# Editing a minibinder against a YhcH/YjgK/YiaL family protein

The target is a YhcH/YjgK/YiaL family protein from an unclassified Spirochaetota bacterium: MIADTLAHLERYRGLDPRLDRGLEALRRLAGDAPESDGRHELEGAELYASLSTYETGNPVEKSYEAHRRYIDIQAVLSGRELLYWAPLAGLAARRAYSEAEDVAFFENPAGGGAGLLLDPGSFIVLFPQDAHKPGCHPARGGGETVRKLVLKVRV

The starting binder is an 89-residue miniprotein: VDLKNRKYRIKGPRGTLYFKTLEEVFHFIKYDGGFEFLLEYVESIARDKGLSVDEAIEEMIEYLKENPEKFEELEKIFDELYEEYERER

Folding the sequences together gives this model.
Amino acid sequence: MIADTLAHLERYRGLDPRLDRGLEALRRLAGDAPESDGRHELEGAELYASLSTYETGNPVEKSYEAHRRYIDIQAVLSGRELLYWAPLAGLAARRAYSEAEDVAFFENPAGGGAGLLLDPGSFIVLFPQDAHKPGCHPARGGGETVRKLVLKVRV
Amino acid sequence: VDLKNRKYRIKGPRGTLYFKTLEEVFHFIKYDGGFEFLLEYVESIARDKGLSVDEAIEEMIEYLKENPEKFEELEKIFDELYEEYERER
Repeated sequence: MIADTLAHLERYRGLDPRLDRGLEALRRLAGDAPESDGRHELEGAELYASLSTYETGNPVEKSYEAHRRYIDIQAVLSGRELLYWAPLAGLAARRAYSEAEDVAFFENPAGGGAGLLLDPGSFIVLFPQDAHKPGCHPARGGGETVRKLVLKVRV
Repeated sequence: VDLKNRKYRIKGPRGTLYFKTLEEVFHFIKYDGGFEFLLEYVESIARDKGLSVDEAIEEMIEYLKENPEKFEELEKIFDELYEEYERER
């Protein structure tokens, strides 16, 4: 897992060429995202952006998720959310892996995960071993509307 | 973020999503992960009518543009499908 600000994107260059292209796409789209939500292919199935708009939710009502075929690069274009992170190893399955959707869901760990604030100007990279619960209320007693950018980088 | 121009909503496992247009709604259902339960519903309509998925989507969009009050009925159907999906865990 990587969590940092867009100002530090250059620190992560050279880890993987596919990740490098994803981080470059993040840099460009964070300042000039498409107007329409949905899937936007950048390199076919090898690299695409997903744009969505949603209200944050109560973390106790949400499940952890993980992906097998894609690395997630998650950023917000507006609003704020908490994203909870936990190592995938040792999480109890809640819904089996879907090949079609490249997702599995997991029960919340008893000790909780690490809560990470995601706001404009920050990003999080989630590899297949990184279980995550995005879209959570950033503060007690209130939700926010978020416009979310996710780069999907084929592993 | 300005929700005043995002009048279409869908519930799902990642939260409630908001869209500007019906075209965005059905594009999202067709291409984005986590909403297979809604895509299966659209596929069943297509099958019943002898249409492709794209043809069924076009018909549904045309109908809803001519009958905007009917989106609330579709939204209830989508919410029921989500509740069923959650119960099958």

The binder's second strand pairs with the target strand carrying T53 and E55. Its first helix lies against target residues S36 to R39, the turn leading into its second helix meets the target's E101, and its C-terminal end reaches the target's R94 and R95. All structures and binding effects here come from computation, with none measured by experiment. Each variant is compared with the baseline, the best design up to that point, and edit positions always refer to the binder.

Variant 1. Changing P to S at position 13 is predicted to be neutral. The loop proline rests against the target's F105, whereas serine only grazes F105 and K62. Nearby, binder G34 loses its backbone hydrogen bond to the target's E101, while binder F28 and Y85 gain contacts. These shifts may offset one another, and the baseline stays.

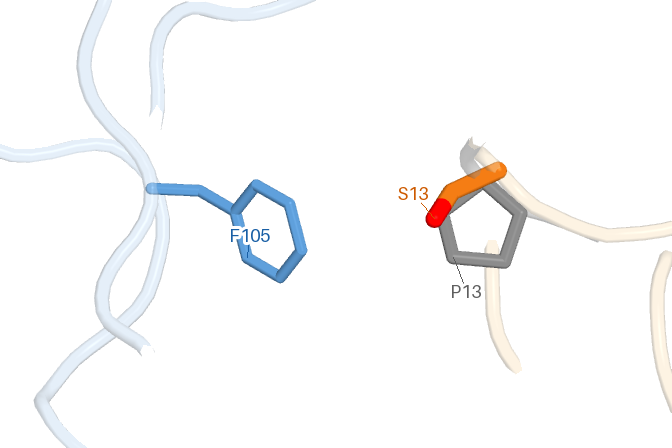
P to S at position 13 beside target F105, with the old side chain in gray, the new one in orange and target residues in blue. Dashes in these pictures mark polar contacts in a single prediction; some don't hold up in repeat predictions, and the text doesn't count them.

Variant 2. With E to G at position 36, the design comes out ahead in the prediction. The glutamate, at the start of the second helix, hydrogen-bonds through its backbone to the target's E101 but also puts a negative charge beside that acid. Glycine keeps the bond and removes the charge, so relief of repulsion is the likely reason. This becomes the baseline.

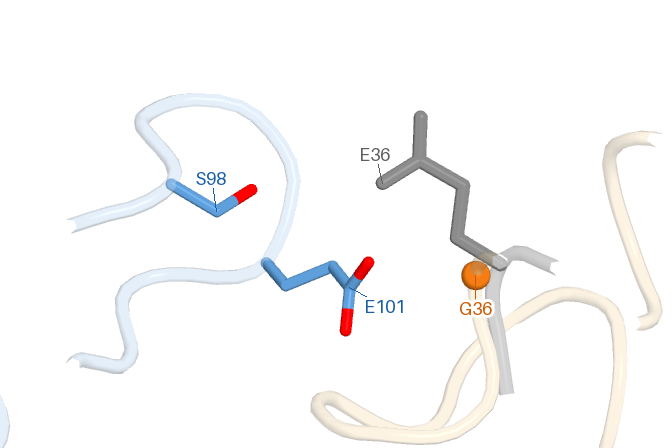
E to G at position 36, with target S98 and E101.

Variant 3. Two edits, L to T at position 17 and H to N at position 27, together give a better predicted binder. On the second strand, leucine lies against the target's Y54, while threonine just brushes S52 to Y54. In the first helix, asparagine preserves histidine's hydrogen bond to the backbone of target R39 but gives up contact with G38. Binder R14 also settles against target E65. This variant cannot apportion the credit, and both edits carry forward.

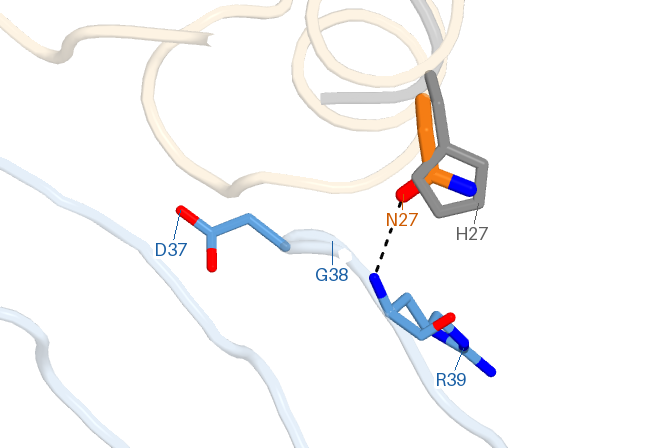
H to N at position 27, with target D37, G38 and R39.

Variant 4. The calculation disfavors Y to Q at position 85. This tyrosine in the last helix lies against the target's R95 and hydrogen-bonds to it through both side chain and backbone. Glutamine still touches R95, but the bonds disappear. An aromatic ring bearing a hydroxyl seems to suit this arginine better than a flexible amide does.

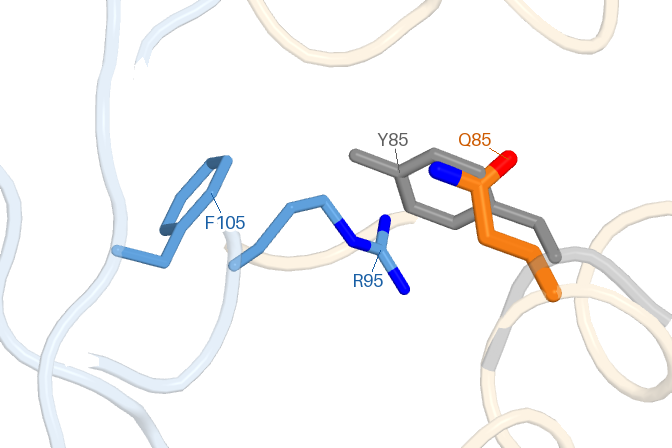
Y to Q at position 85, with target R95 and F105.

Variant 5. Combining N to Y at position 27 with I to M at position 45 is predicted to be deleterious. Tyrosine loses the hydrogen bond to the target's R39 backbone and finds no lasting replacement, and binder V1 loses a backbone bond to target S78. Position 45, in the second helix, stays off the interface with either residue. The loss at 27 is a plausible cause, although methionine could disturb the binder's own fold.

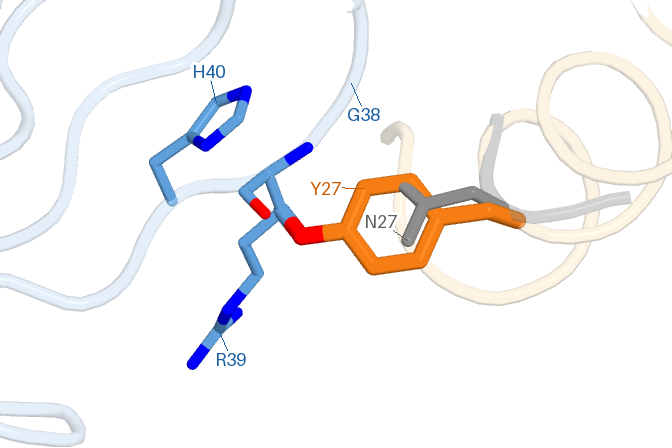
N to Y at position 27, with target G38, R39 and H40.

Variant 6. P to V at position 13 plus Y to F at position 18 comes out far behind in the prediction. Locally, little changes: valine still meets the target's F105, and phenylalanine keeps the strand pairing with T53 and the contact with E55, adding Y54. Elsewhere, binder G34 loses its bond to target E101, R14 sits less closely against E65, and V1 releases S78. The binder may have shifted, but neither edit can be singled out.

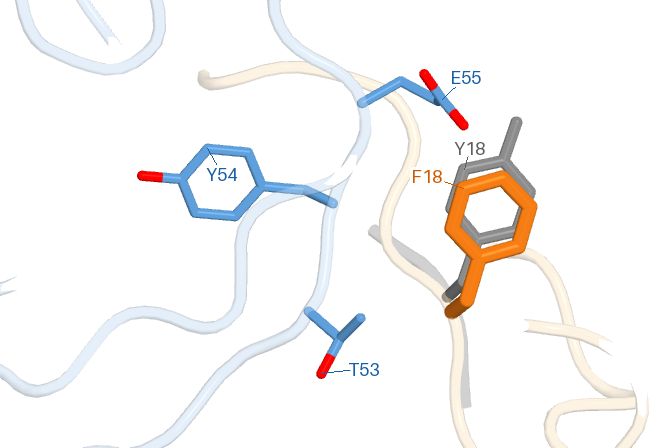
Y to F at position 18, with target T53, Y54 and E55.

Variant 7. G to K at position 34 makes a much poorer predicted binder. Lysine forms a salt bridge with the target's E65, but the backbone bonds from binder positions 34 and 35 to target E101 both vanish. Binder R14 and V1 lose contacts too. The new ion pair apparently cannot make up for disturbing this turn.

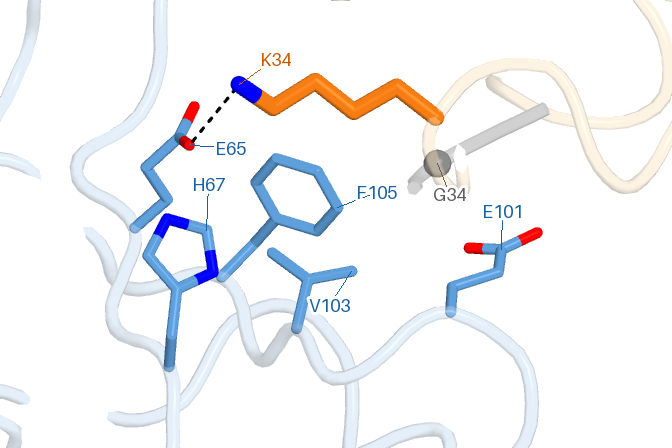
G to K at position 34, with target E65, H67, E101, V103 and F105.

Variant 8. G to A at position 34 is strongly disfavored by the calculation. Alanine only skims the target's F105, and the backbone bond to E101 is lost. Binder V1 loses several contacts, though Y18 gains a hydrogen bond to target E55. Since even a methyl group is costly, the turn probably needs glycine's small size or its unusual backbone freedom.

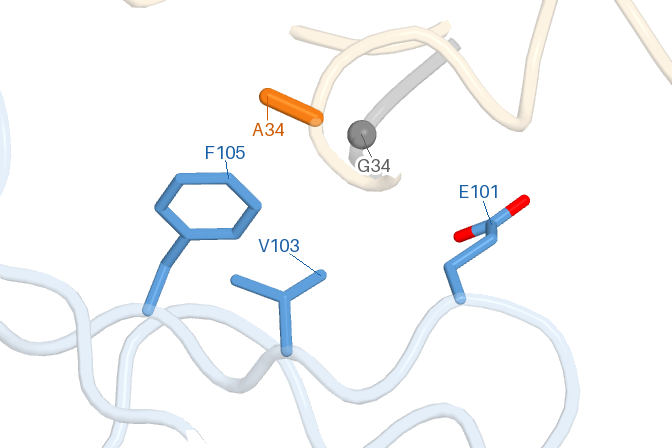
G to A at position 34, with target E101, V103 and F105.

Variant 9. Replacing R with F at position 6 is predicted to be beneficial. The loop arginine hydrogen-bonds to the target's T53 but sits near another positive charge, target R147. Phenylalanine gives up the bond and still covers T53, now without a charge. Removing the repulsion plausibly outweighs both that loss and some lost contacts at binder V1. This is the new baseline.

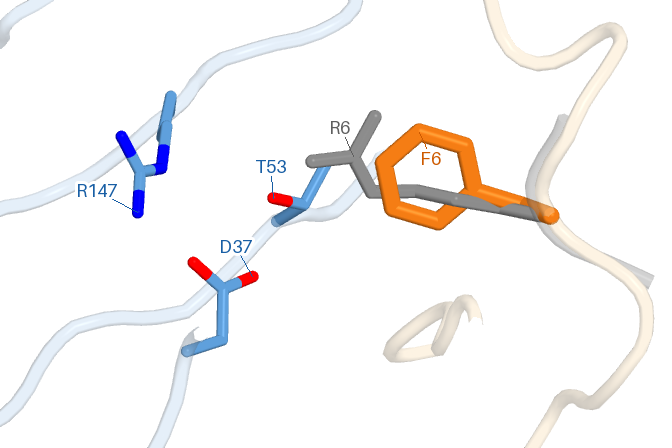
R to F at position 6, with target D37, T53 and R147.

Variant 10. F to P at position 35 falls behind in the prediction. Proline has no backbone NH, so it cannot donate the hydrogen bond that phenylalanine makes to the target's E101, and neighboring G34 loses its bond as well. Proline does touch target F105, but binder P13 leaves that ring. A new bond from binder D32 to target S50 appears insufficient to compensate.

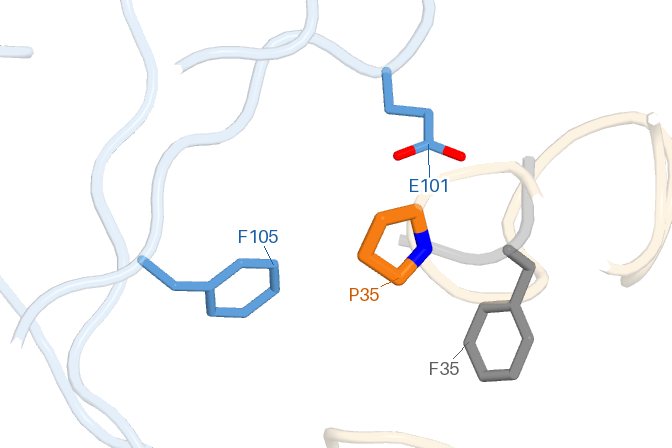
F to P at position 35, with target E101 and F105.

Variant 11. G to K at position 34, now on the baseline containing F6, is predicted to be highly deleterious. Lysine again pairs with the target's E65 and here also lies against it, while binder R14 loses its close fit there. Positions 34 and 35 again let go of target E101, reinforcing the case for glycine.

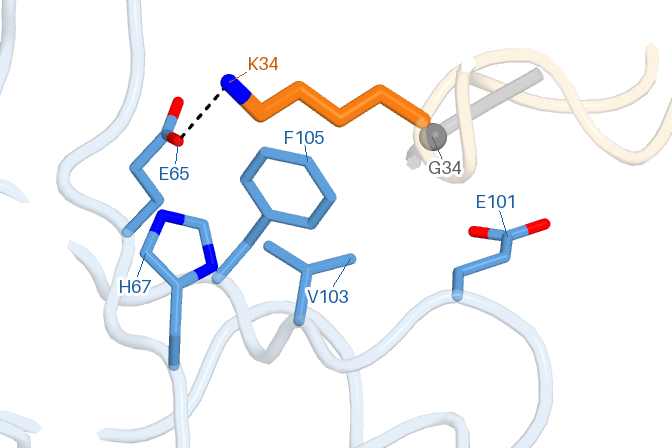
G to K at position 34, with target E65, H67, E101, V103 and F105.

Variant 12. L to V at position 3 leaves the prediction essentially unchanged. Leucine in this N-terminal loop leans on the target's T145, which the shorter valine scarcely reaches. At the other end of the binder, E86 gains a salt bridge to target R94. Either the leucine contact matters little or the changes cancel, and leucine stays.

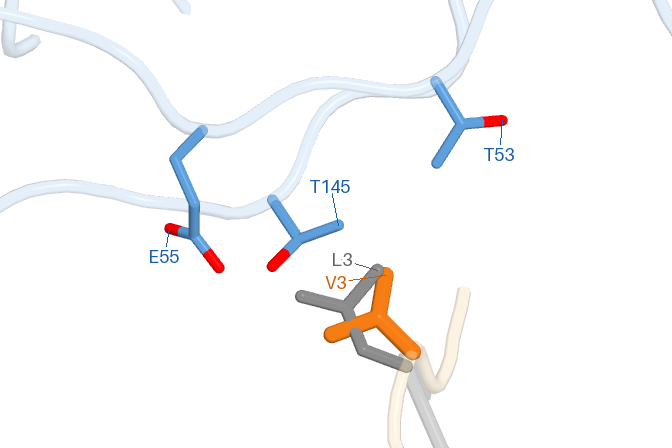
L to V at position 3, with target T53, E55 and T145.

Variant 13. The calculation is indifferent to R to L at position 89. The terminal arginine touches the target's R94 despite their shared charge, while leucine touches both R94 and R95 without repulsion. A flexible, exposed chain end may feel such repulsion only weakly. The baseline keeps arginine.

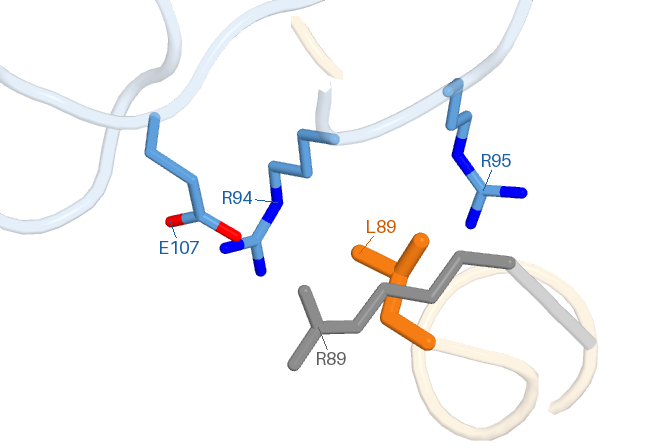
R to L at position 89, with target R94, R95 and E107.

Variant 14. Y to H at position 18 is neutral in the prediction. Histidine loses tyrosine's contact with the target's E55 but maintains the backbone pairing with T53. That suggests the main chain does much of the work here. Tyrosine is retained.

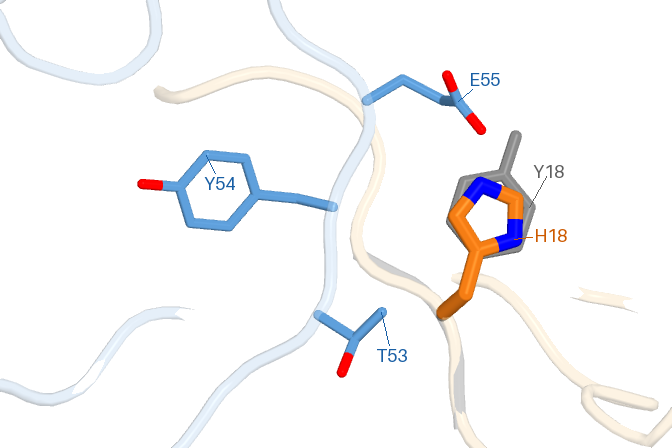
Y to H at position 18, with target T53, Y54 and E55.

Variant 15. G to I at position 36, together with Y to E at position 85, yields a poorer predicted binder. Isoleucine keeps the backbone bond to the target's E101 and adds side-chain contact. Glutamate trades tyrosine's hydrogen bonds and close fit against target R95 for a salt bridge, and binder R89 moves near R95's positive charge. Losing the tyrosine would fit variant 4, but isoleucine may contribute too.

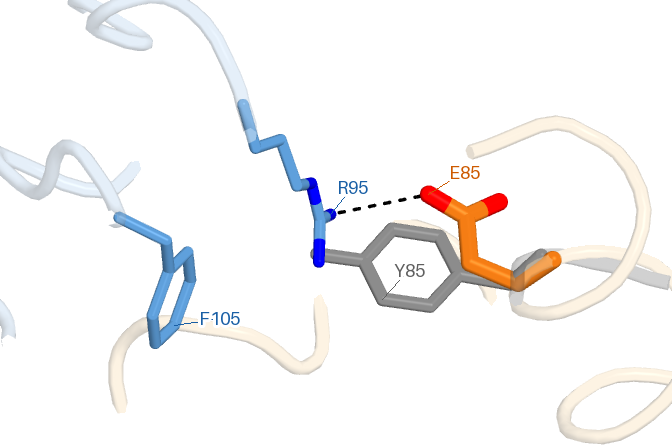
Y to E at position 85, with target R95 and F105.

Variant 16. T to L at position 17, which restores the starting residue, is disfavored by the calculation. Both side chains make only glancing contact with target S52 to Y54, so direct contacts do not explain it. Binder R14 does lose the close fit against target E65 that appeared in variant 3. Threonine favors strands and may help position the preceding loop. This reversal supports T17 on its own, while the contribution of N27 remains unresolved.

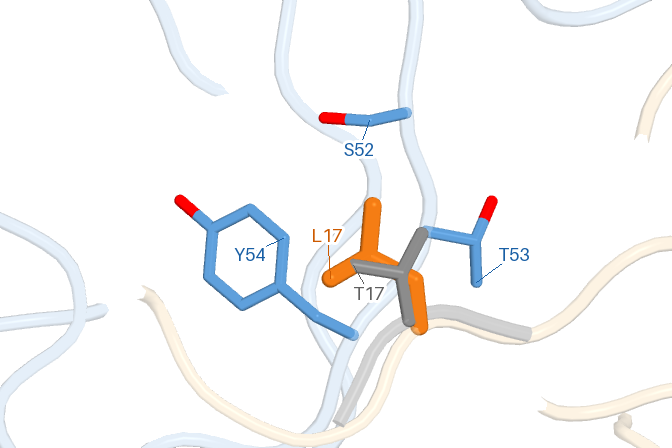
T to L at position 17, with target S52, T53 and Y54.

The best design overall is variant 9, carrying R to F at position 6, L to T at position 17, H to N at position 27 and E to G at position 36. It is a far better predicted binder than the start, with a confidently modelled interface.

Its sequence is: VDLKNFKYRIKGPRGTTYFKTLEEVFNFIKYDGGFGFLLEYVESIARDKGLSVDEAIEEMIEYLKENPEKFEELEKIFDELYEEYERER

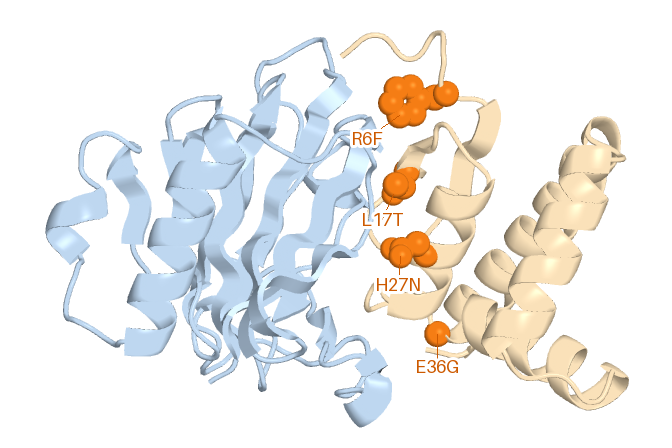
The final complex, with the target in pale blue, the binder in pale orange and side chains that differ from the start as orange spheres.

For this target, the predictions favor a binder turn at positions 34 to 36 that offers its backbone to the target's E101. That means glycine at 34, no proline at 35, and glycine rather than an acid at 36. They also favor tyrosine at 85 against target R95, threonine at 17, and an uncharged aromatic at 6, over target T53 and near R147. The best design keeps a polar side chain at 27 bonded to the target's R39 backbone, R14 paired with target E65, and strand pairing between position 18 and target T53.

Positions 3, 13, 18 and 89 each tolerate the single edit tried, although changing 13 and 18 together is predicted to be very costly. The calculations argue against placing like charges at positions 6 and 36, and against trading the hydrogen bonds to target E101 or R95 for a new salt bridge.